The starting design is a nanobody modelled against the phosphocarrier protein HPr from Halobacteria, which it meets mainly along one acidic helix. All structures and effects described here come from computation, and none has been tested by experiment.

Target sequence: MERIVEVVPDAGLHARPASQLVQAANRFDSEITVGRAGGGDAVGANSMLAVTGLSIEHGESVRITADGDDAEAALDELEALLTTPVEDEEEDSE

Starting nanobody: DVQLQASGGGSVQAGGSLRLSCVASQNLGYDWVLGWYRQVPGSQRERVALIRDDHTVYAGSVEGRFTISRDNAKNSIYLQMNNLKPEDSAVYYCRALYGSEYWGQGTQVTVSS

Co-folded model of the target and the binder:
């Protein structure tokens, strides 16, 4: 099961947004991956190093995959998380 | 284990308003994903609105007409539905999600022309 999500937090998949994604993914039993929507490598959503290594920025779209009994719930939570602005990330990145 | 009790459904004429309520058996943190879904018989469940923290997301068909909100002091989630249309008729379910998902039993909304 997969979903395409636009990354809304200004920091992209770095710092607090990436940490929140990893923590949320770890609450589910499904195998969860994240990758750039245009293709390329997907990584396990349970690794902070792997997620930040994607270098996904604000406004880019990601493909999230989940495989397991709780896959739909996992995608719903991760989508909501990635589309929620995070105030602590407004450090200037431009 | 979280129990959700949905209420506030009913019959209303097109253009009318209803407010759905959903009471949780425990306090839900701001990082819980709370939402309302609806289902017409024979169709897949449709996401209507979500709230996480103070950020809300709506289905395009209800944006501008529906408002999701929460009252943490009352462990409650609300859906204010204004300018109702016959196509809004469905069973509405609340859901709370934080690694596990919990559903209310549903409340019927019927909008007549």
């Amino acid at each position: 099961m997969e979903r395409i999500v636009e990354v809304v937090p200004d920091a992209g998949l770095h710092a607090r947004p990436a940490s929140q994604l990893v923590q949320a993914a770890n609450r589910f039993d499904s195998e969860i991956t994240v990758g750039r929507a245009g293709g390329g490598d997907a990584v396990g959503a349970n690794s902070m190093l792997a997620v930040t290594g994607l270098s996904i920025e604000h406004g880019e779209s990601v493909r999230i995959t989940a495989d397991g009994d709780d896959a739909e719930a996992a995608l719903d939570e991760l989508e909501a998380l990635l589309t929620t602005p995070v105030e602590d990330e407004e450090e200037d990145s431009e | 284990d979280v129990q959700l009790q949905a209420s506030g459904g009913g019959s209303v004429q097109a253009g009318g308003s209803l407010r759905l309520s959903c009471v949780a058996s425990q306090n839900l943190g701001y990082d819980w994903v709370l939402g309302w879904y609806r289902q017409v018989p024979g169709s897949q469940r449709e996401r209507v609105a979500l709230i996480r923290d103070d950020h809300t997301v709506y289905a395009g068909s209800v944006e501008g007409r529906f408002t999701i909100s929460r009252d943490n002091a009352k462990n409650s989630i609300y859906l204010q539905m204004n300018n109702l249309k016959p196509e809004d008729s469905a069973v509405y379910y609340c859901r709370a999600l934080y690694g596990s998902e919990y559903w209310g039993q549903g409340t019927q909304v019927t909008v007549s022309s």

Residues are numbered sequentially along each chain, not by an antibody convention. In the binder's framework, Tyr37 hydrogen-bonds to target Asp76, and Arg47 forms a salt bridge with target Glu79 while lying near the like-charged Arg3. From CDR1, Val33 rests on target Glu77 and Ala80. From CDR2, Arg52 meets target Leu81, and His55 reaches Thr83 to Pro85. CDR3 places Arg95, Leu97, Tyr98 and Gly99 against the helix and the neighboring target residues Arg27 and Phe28. Each variant is compared with the baseline, the best design up to that point, initially this one.

What happens when the binder receives p.His55Arg in CDR2 and p.Leu97Ser in CDR3? The variant ranks worse and has no reliable placement on HPr. His55 hydrogen-bonds to the backbone of target Thr83 and lies against Thr84 and Pro85, while Leu97 covers target Phe28, Ala73, Asp76 and Glu77. Small, polar serine probably covers that patch poorly, but either replacement could be responsible.

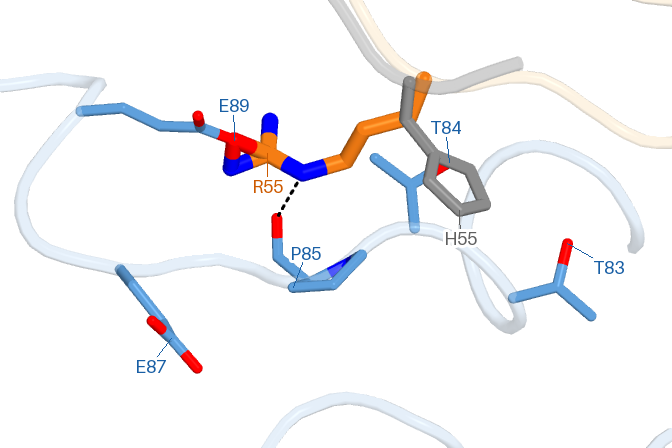
Binder p.His55Arg near target Thr83, Thr84 and Pro85, with the old side chain gray, the new one orange and target residues blue. In every panel, a dashed line is a polar contact in that particular model; only those that persist from model to model count as bonds in the text.

How does p.Tyr98Gln, in CDR3, fare alone? It underperforms badly in silico. Tyr98 both hydrogen-bonds to target Arg27 and lies against it, whereas the glutamine variant's position is uncertain. Glutamine can also form hydrogen bonds, so the smaller packing surface may be what matters.

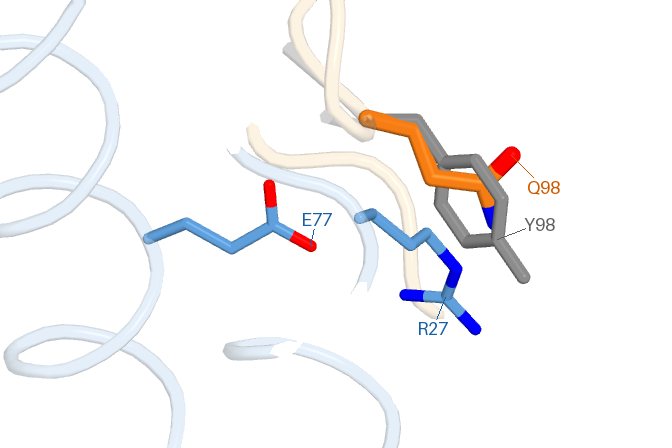
Binder p.Tyr98Gln with target Arg27 and Glu77.

What follows from pairing p.Arg52Asn in CDR2 with p.Gly99Ile in CDR3? The predicted effect is strongly negative, and no dependable pose emerges. Asparagine may be too short to reach target Leu81 as Arg52 does. Isoleucine adds branched bulk where the Gly99 backbone hydrogen-bonds to target Glu77. The two effects cannot be separated.

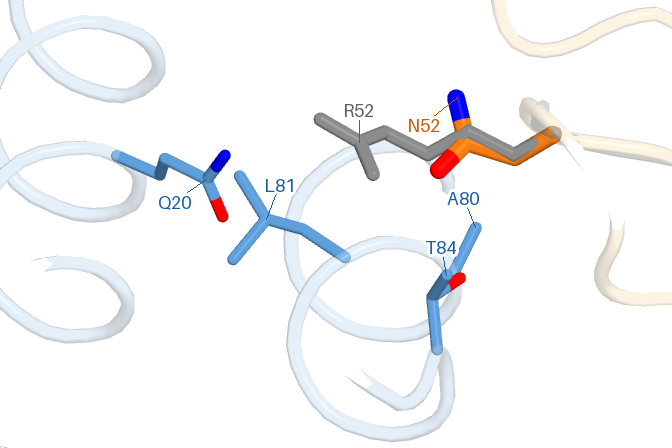
Binder p.Arg52Asn, overlaid on the baseline pose, with target Ala80, Leu81 and Thr84.

And p.Arg52Met by itself? The modelled interface deteriorates. Methionine keeps arginine's contact with target Leu81 and adds Ala80 and Thr84, and binder His55 gains a hydrogen bond to Thr83. These contacts do not explain the decline, though losing a positive charge facing an acidic target may contribute.

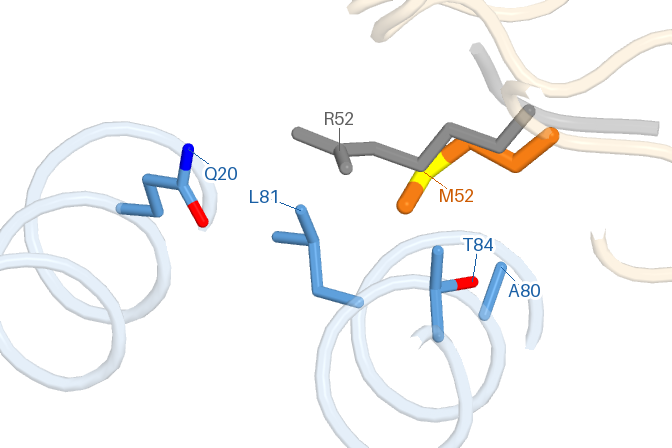
Binder p.Arg52Met with target Ala80, Leu81 and Thr84.

What is the effect of p.Leu97Val? It is predicted to destabilize the complex substantially, leaving the binder without a settled position. Valine is still hydrophobic, but it is shorter and branches closer to the backbone, so it plausibly fits the patch around target Phe28 and Ala73 less well than leucine.

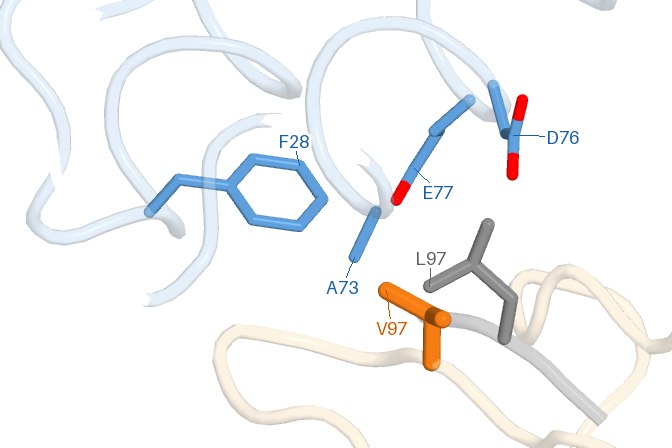
Binder p.Leu97Val with target Phe28, Ala73, Asp76 and Glu77.

How do the adjacent CDR3 replacements p.Leu97Tyr and p.Tyr98Asn perform? Together they rank far worse, with no trustworthy docking. Tyrosine may crowd leucine's place beside target Phe28, and asparagine offers little surface to target Arg27. Either could account for the loss.

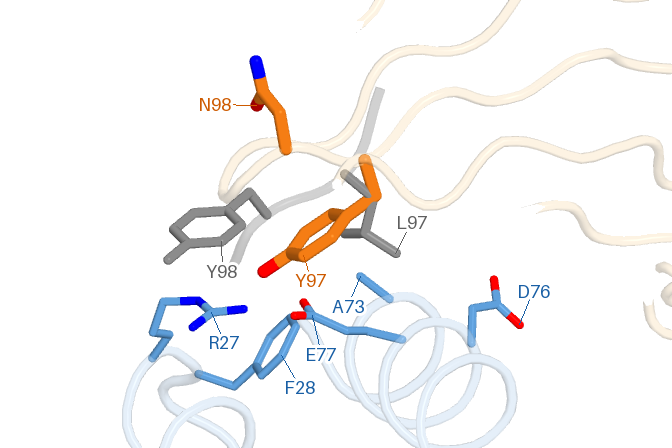
Binder p.Leu97Tyr and p.Tyr98Asn with target Arg27, Phe28, Ala73 and Glu77.

What about p.Gly99Met with p.Glu101Lys, both in CDR3? The modelled interface deteriorates sharply, and the new contacts cannot be read with confidence. Glu101 only grazes target Ala73, whereas the Gly99 backbone bonds to target Glu77. A side chain at 99 is therefore the likelier problem, although the charge reversal is not tested alone.

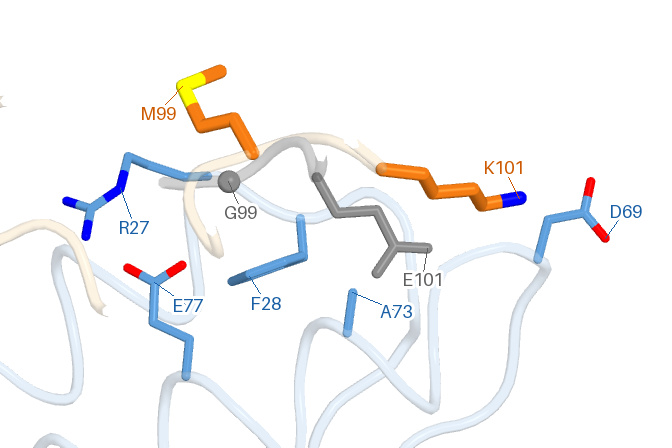
Binder p.Gly99Met and p.Glu101Lys, overlaid on the baseline pose, with target Ala73 and Glu77.

Where does combining p.Leu97Pro and p.Tyr98Glu lead? The variant underperforms by a wide margin in silico and has no convincing pose. Proline constrains the loop and removes leucine's reach toward target Phe28. Glutamate could in principle pair with target Arg27, but it replaces tyrosine's broad ring and also lies near the acidic Glu77.

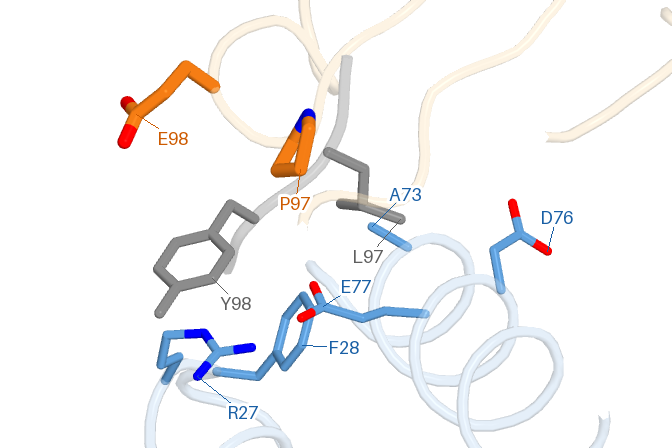
Binder p.Leu97Pro and p.Tyr98Glu, overlaid on the baseline pose, with target Arg27, Phe28 and Glu77.

What do p.His55Leu and p.Gly99Phe do together? They are predicted to destabilize the complex greatly, and its arrangement becomes uncertain. Leucine's side chain cannot reproduce histidine's hydrogen bond to the target Thr83 backbone, and phenylalanine may obstruct the loop's approach to target Glu77. Their separate shares are unknown.

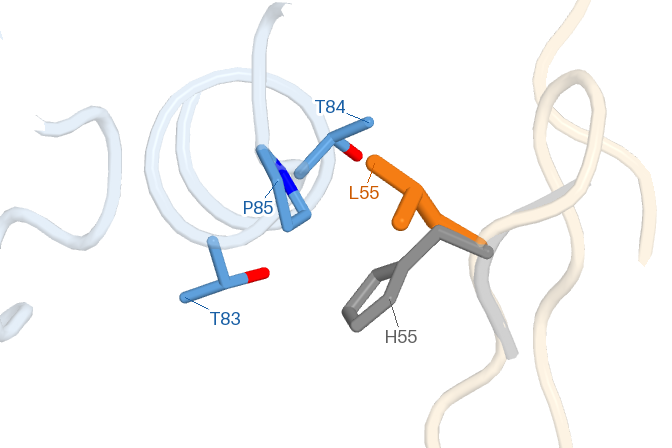
Binder p.His55Leu, overlaid on the baseline pose, with target Thr83, Thr84 and Pro85.

How does the single CDR2 replacement p.Arg52Phe compare? It ranks far worse, with no reliable pose. A ring might seem a natural partner for target Leu81, but phenylalanine lacks both arginine's flexibility and its charge. Together with the methionine result, this suggests that hydrophobicity alone is not enough here.

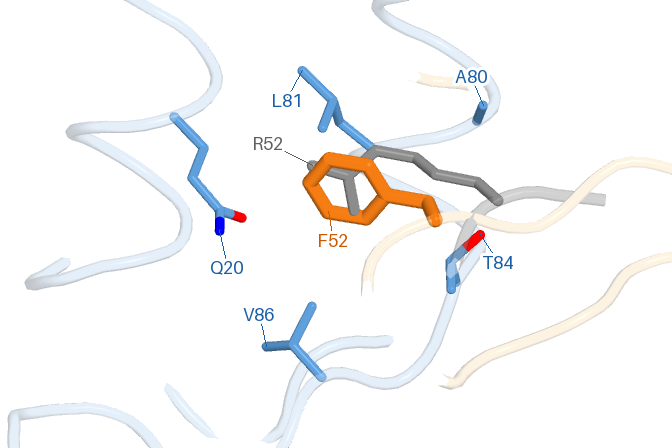
Binder p.Arg52Phe with target Ala80, Leu81 and Thr84.

What comes of p.Tyr30Asn in CDR1 with p.Tyr98Arg in CDR3? The modelled interface improves, and this variant becomes the baseline. Neither residue at position 30 makes a lasting target contact. Arg98 lies against target Arg27 as tyrosine did, but trades the hydrogen bond for a close like charge. Arginines can stack, and the acidic surroundings may offset their repulsion. Still, the contacts do not clearly explain the gain, and neither replacement can be credited alone.

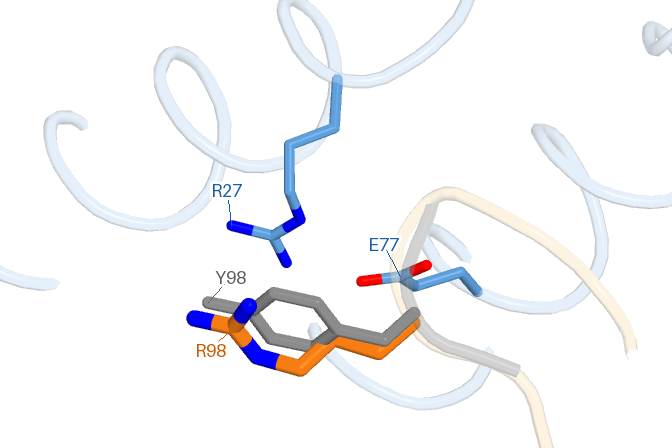
Binder p.Tyr98Arg with target Arg27 and Glu77.

On this baseline, what is the result of p.His55Phe with p.Arg98Thr? The predicted effect is strongly negative, and the binder's placement is unresolved. Phenylalanine keeps a ring for target Thr84 and Pro85 but lacks histidine's polar nitrogens. Threonine is probably too short to lie along target Arg27 as Arg98 does.

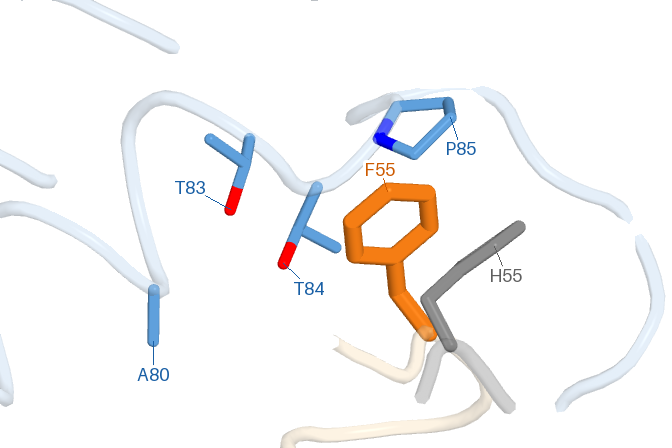
Binder p.His55Phe with target Thr83, Thr84 and Pro85.

What if p.His55Tyr accompanies the reversion p.Arg98Tyr? The pair underperforms markedly in silico. Tyr55 keeps histidine's contacts with target Thr84 and Pro85 and adds a hydrogen bond to Glu87. Tyr98 regains its hydrogen bond to target Arg27 and still rests against it, while binder Arg52 loses the contact with Ala80 that it has in the baseline. So large a decline is not evident from these contacts, a reminder that extra hydrogen bonds need not mean a better design.

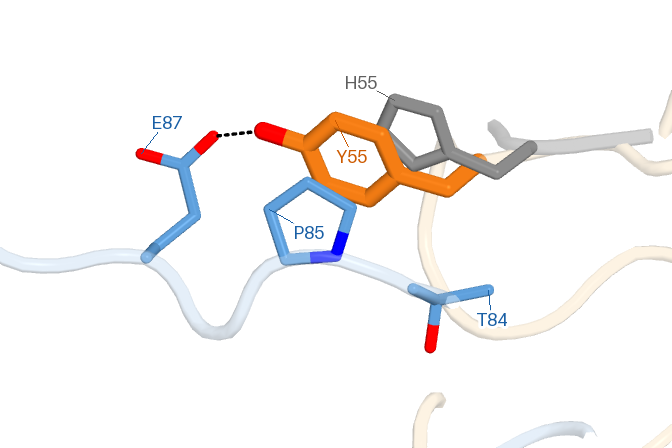
Binder p.His55Tyr with target Thr84, Pro85 and Glu87.

How does p.Val33Thr in CDR1 fare alongside p.Leu97Val? The variant ranks worse. Thr33 keeps valine's contact with target Ala80 but not Glu77, and Val97 keeps leucine's contacts with target Phe28, Ala73 and Glu77 but not Asp76. Binder Arg95 gains a contact with Ala73, while Arg98 no longer rests on Arg27. Looser packing is a plausible cause, consistent with the earlier valine result at 97.

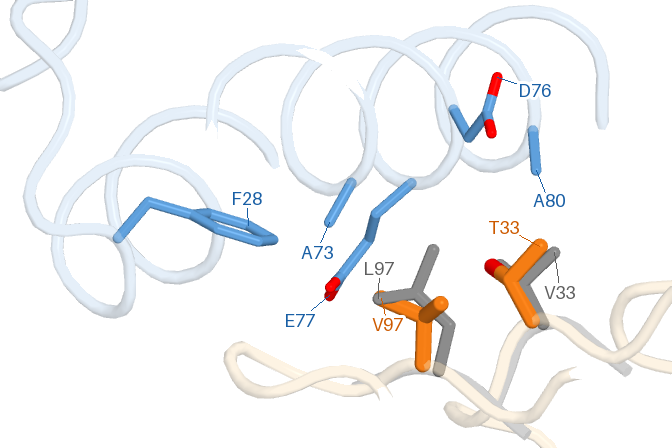
Binder p.Val33Thr and p.Leu97Val with target Phe28, Ala73, Asp76, Glu77 and Ala80.

What happens with p.Arg52Ile plus p.Gly99Arg? The modelled interface deteriorates severely, and no credible pose remains. Isoleucine removes the long, charged chain that lies on target Ala80 and Leu81. Arginine at 99 might complement target Glu77, but it adds bulk where the backbone makes the bond. Either change could be at fault.

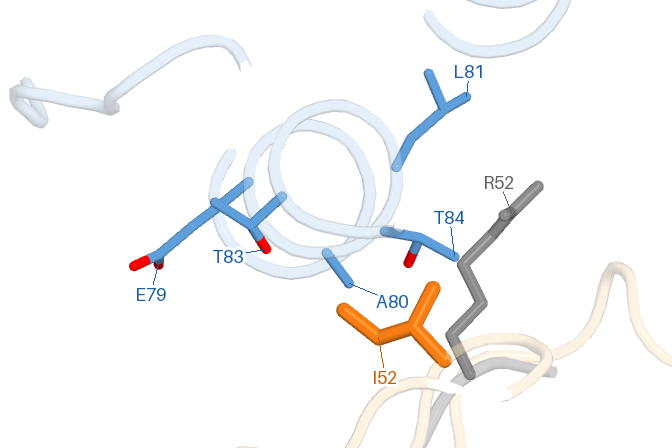
Binder p.Arg52Ile, overlaid on the baseline pose, with target Ala80, Leu81 and Thr84.

What does p.Val57Ile, in CDR2, do alone? It outperforms the baseline by a wide margin in silico and is carried forward. Val57 has no persistent target contact, whereas Ile57 reaches target Glu79 and Ala80, although binder Leu97 loses touch with Asp76. The extra carbon probably fills a gap against the helix while preserving valine's branched shape.

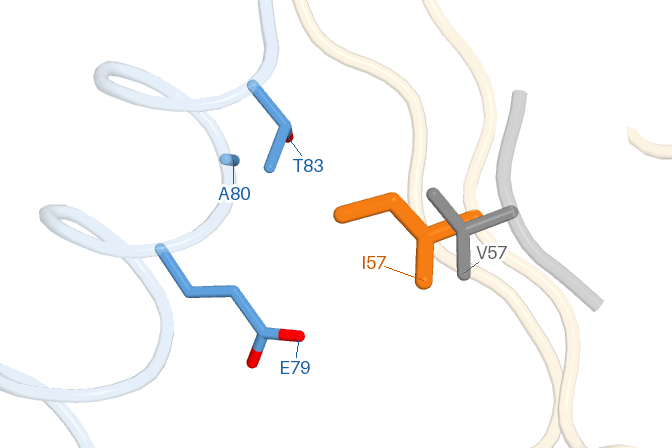
Binder p.Val57Ile with target Glu79, Ala80 and Thr83.

With Ile57 in place, how does p.Leu97Tyr perform by itself? It is predicted to destabilize the complex considerably, and the pose becomes unreliable. Leu97 sits on target Phe28, Ala73 and Glu77. Since the smaller valine and the larger tyrosine each do poorly alone, this site appears to select for shape as well as hydrophobicity.

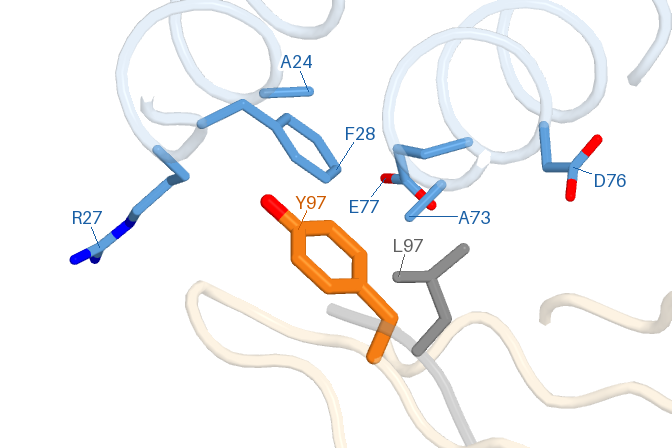
Binder p.Leu97Tyr with target Phe28, Ala73, Asp76 and Glu77.

What is the outcome of p.Leu50Ile in CDR2 with p.Arg95Glu in CDR3? The variant ranks far worse and cannot be placed with confidence. Leu50 only brushes target Asp76, whereas Arg95 lies against it and forms a salt bridge. Glutamate would turn that attraction into repulsion, making it the more likely cause.

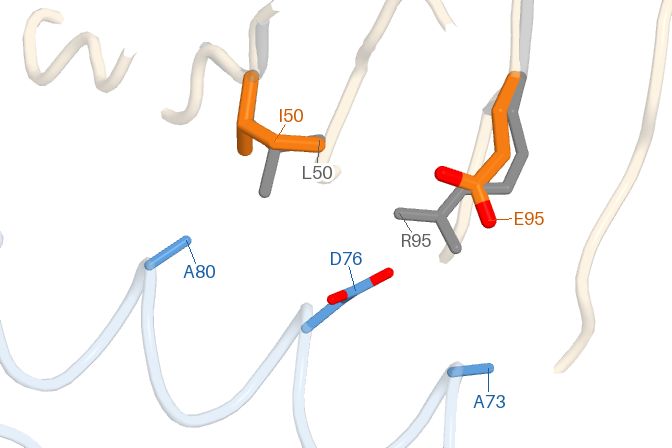
Binder p.Leu50Ile and p.Arg95Glu, overlaid on the baseline pose, with target Ala73, Asp76 and Ala80.

And p.Leu50Ile with p.Asp53Tyr, both in CDR2? The predicted effect is positive, and both are kept. Ile50 remains marginal, skimming target Asp76 and Ala80. Asp53 has no stable target contact, but Tyr53 lies against Thr84 and the acidic Asp88, Glu89 and Asp92. Binder Arg52 gains a hydrogen bond to Thr84 and a salt bridge with Glu89, and Asn30 now meets Asp92, while Ile57 loses Ala80. Exchanging a negative charge for a broad ring plausibly lets this acidic stretch of HPr come closer, though the tyrosine is not tested alone.

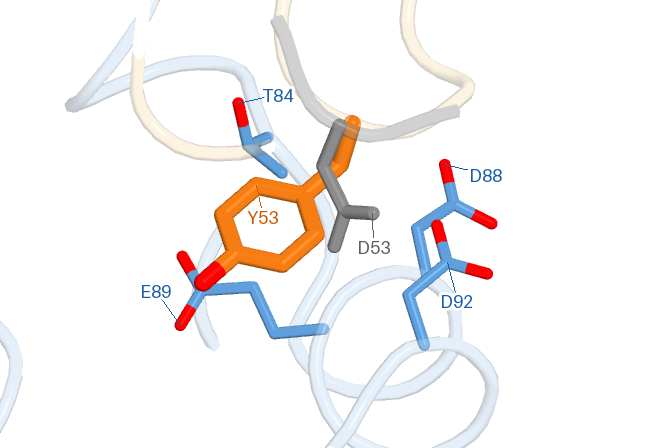
Binder p.Asp53Tyr with target Thr84, Asp88, Glu89 and Asp92.

This variant is the best overall. It carries p.Tyr30Asn, p.Leu50Ile, p.Asp53Tyr, p.Val57Ile and p.Tyr98Arg, ranks far better than the starting design, and has a confidently predicted interface.

Final nanobody: DVQLQASGGGSVQAGGSLRLSCVASQNLGNDWVLGWYRQVPGSQRERVAIIRYDHTIYAGSVEGRFTISRDNAKNSIYLQMNNLKPEDSAVYYCRALRGSEYWGQGTQVTVSS

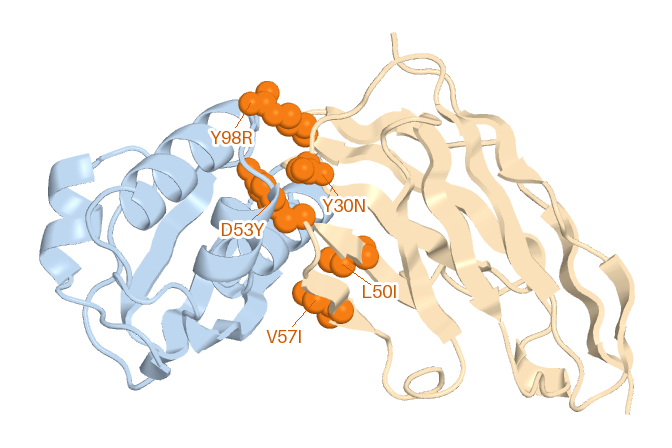
The whole final complex, with the target pale blue, the binder pale orange and the side chains that differ from the start as orange spheres.

For this target, the predictions favor close nonpolar packing along the helix, supported by positive charges facing its acidic residues. The packing comes from binder Leu97 at target Phe28 and Ala73, Val33 at Glu77 and Ala80, and Ile57 at Glu79, the only improvement traced to a single replacement. The charges come from Arg95 at target Asp76, Arg47 at Asp76 and Glu79, and Arg52, which both lies on Leu81 and pairs with Glu89. Tyr37 adds a hydrogen bond to Asp76, though neither it nor Arg47 is varied.

With less certainty, because the evidence comes largely from paired replacements, the models prefer histidine at 55 against target Thr83 to Pro85, glycine at 99 for the backbone bond to Glu77, tyrosine at 53 against Asp88 to Asp92, and a large side chain at 98 along Arg27, where the best design has arginine. They argue against resizing Leu97, making 52 purely hydrophobic, adding bulk at 99, shortening 98, or placing a negative charge opposite target Asp76.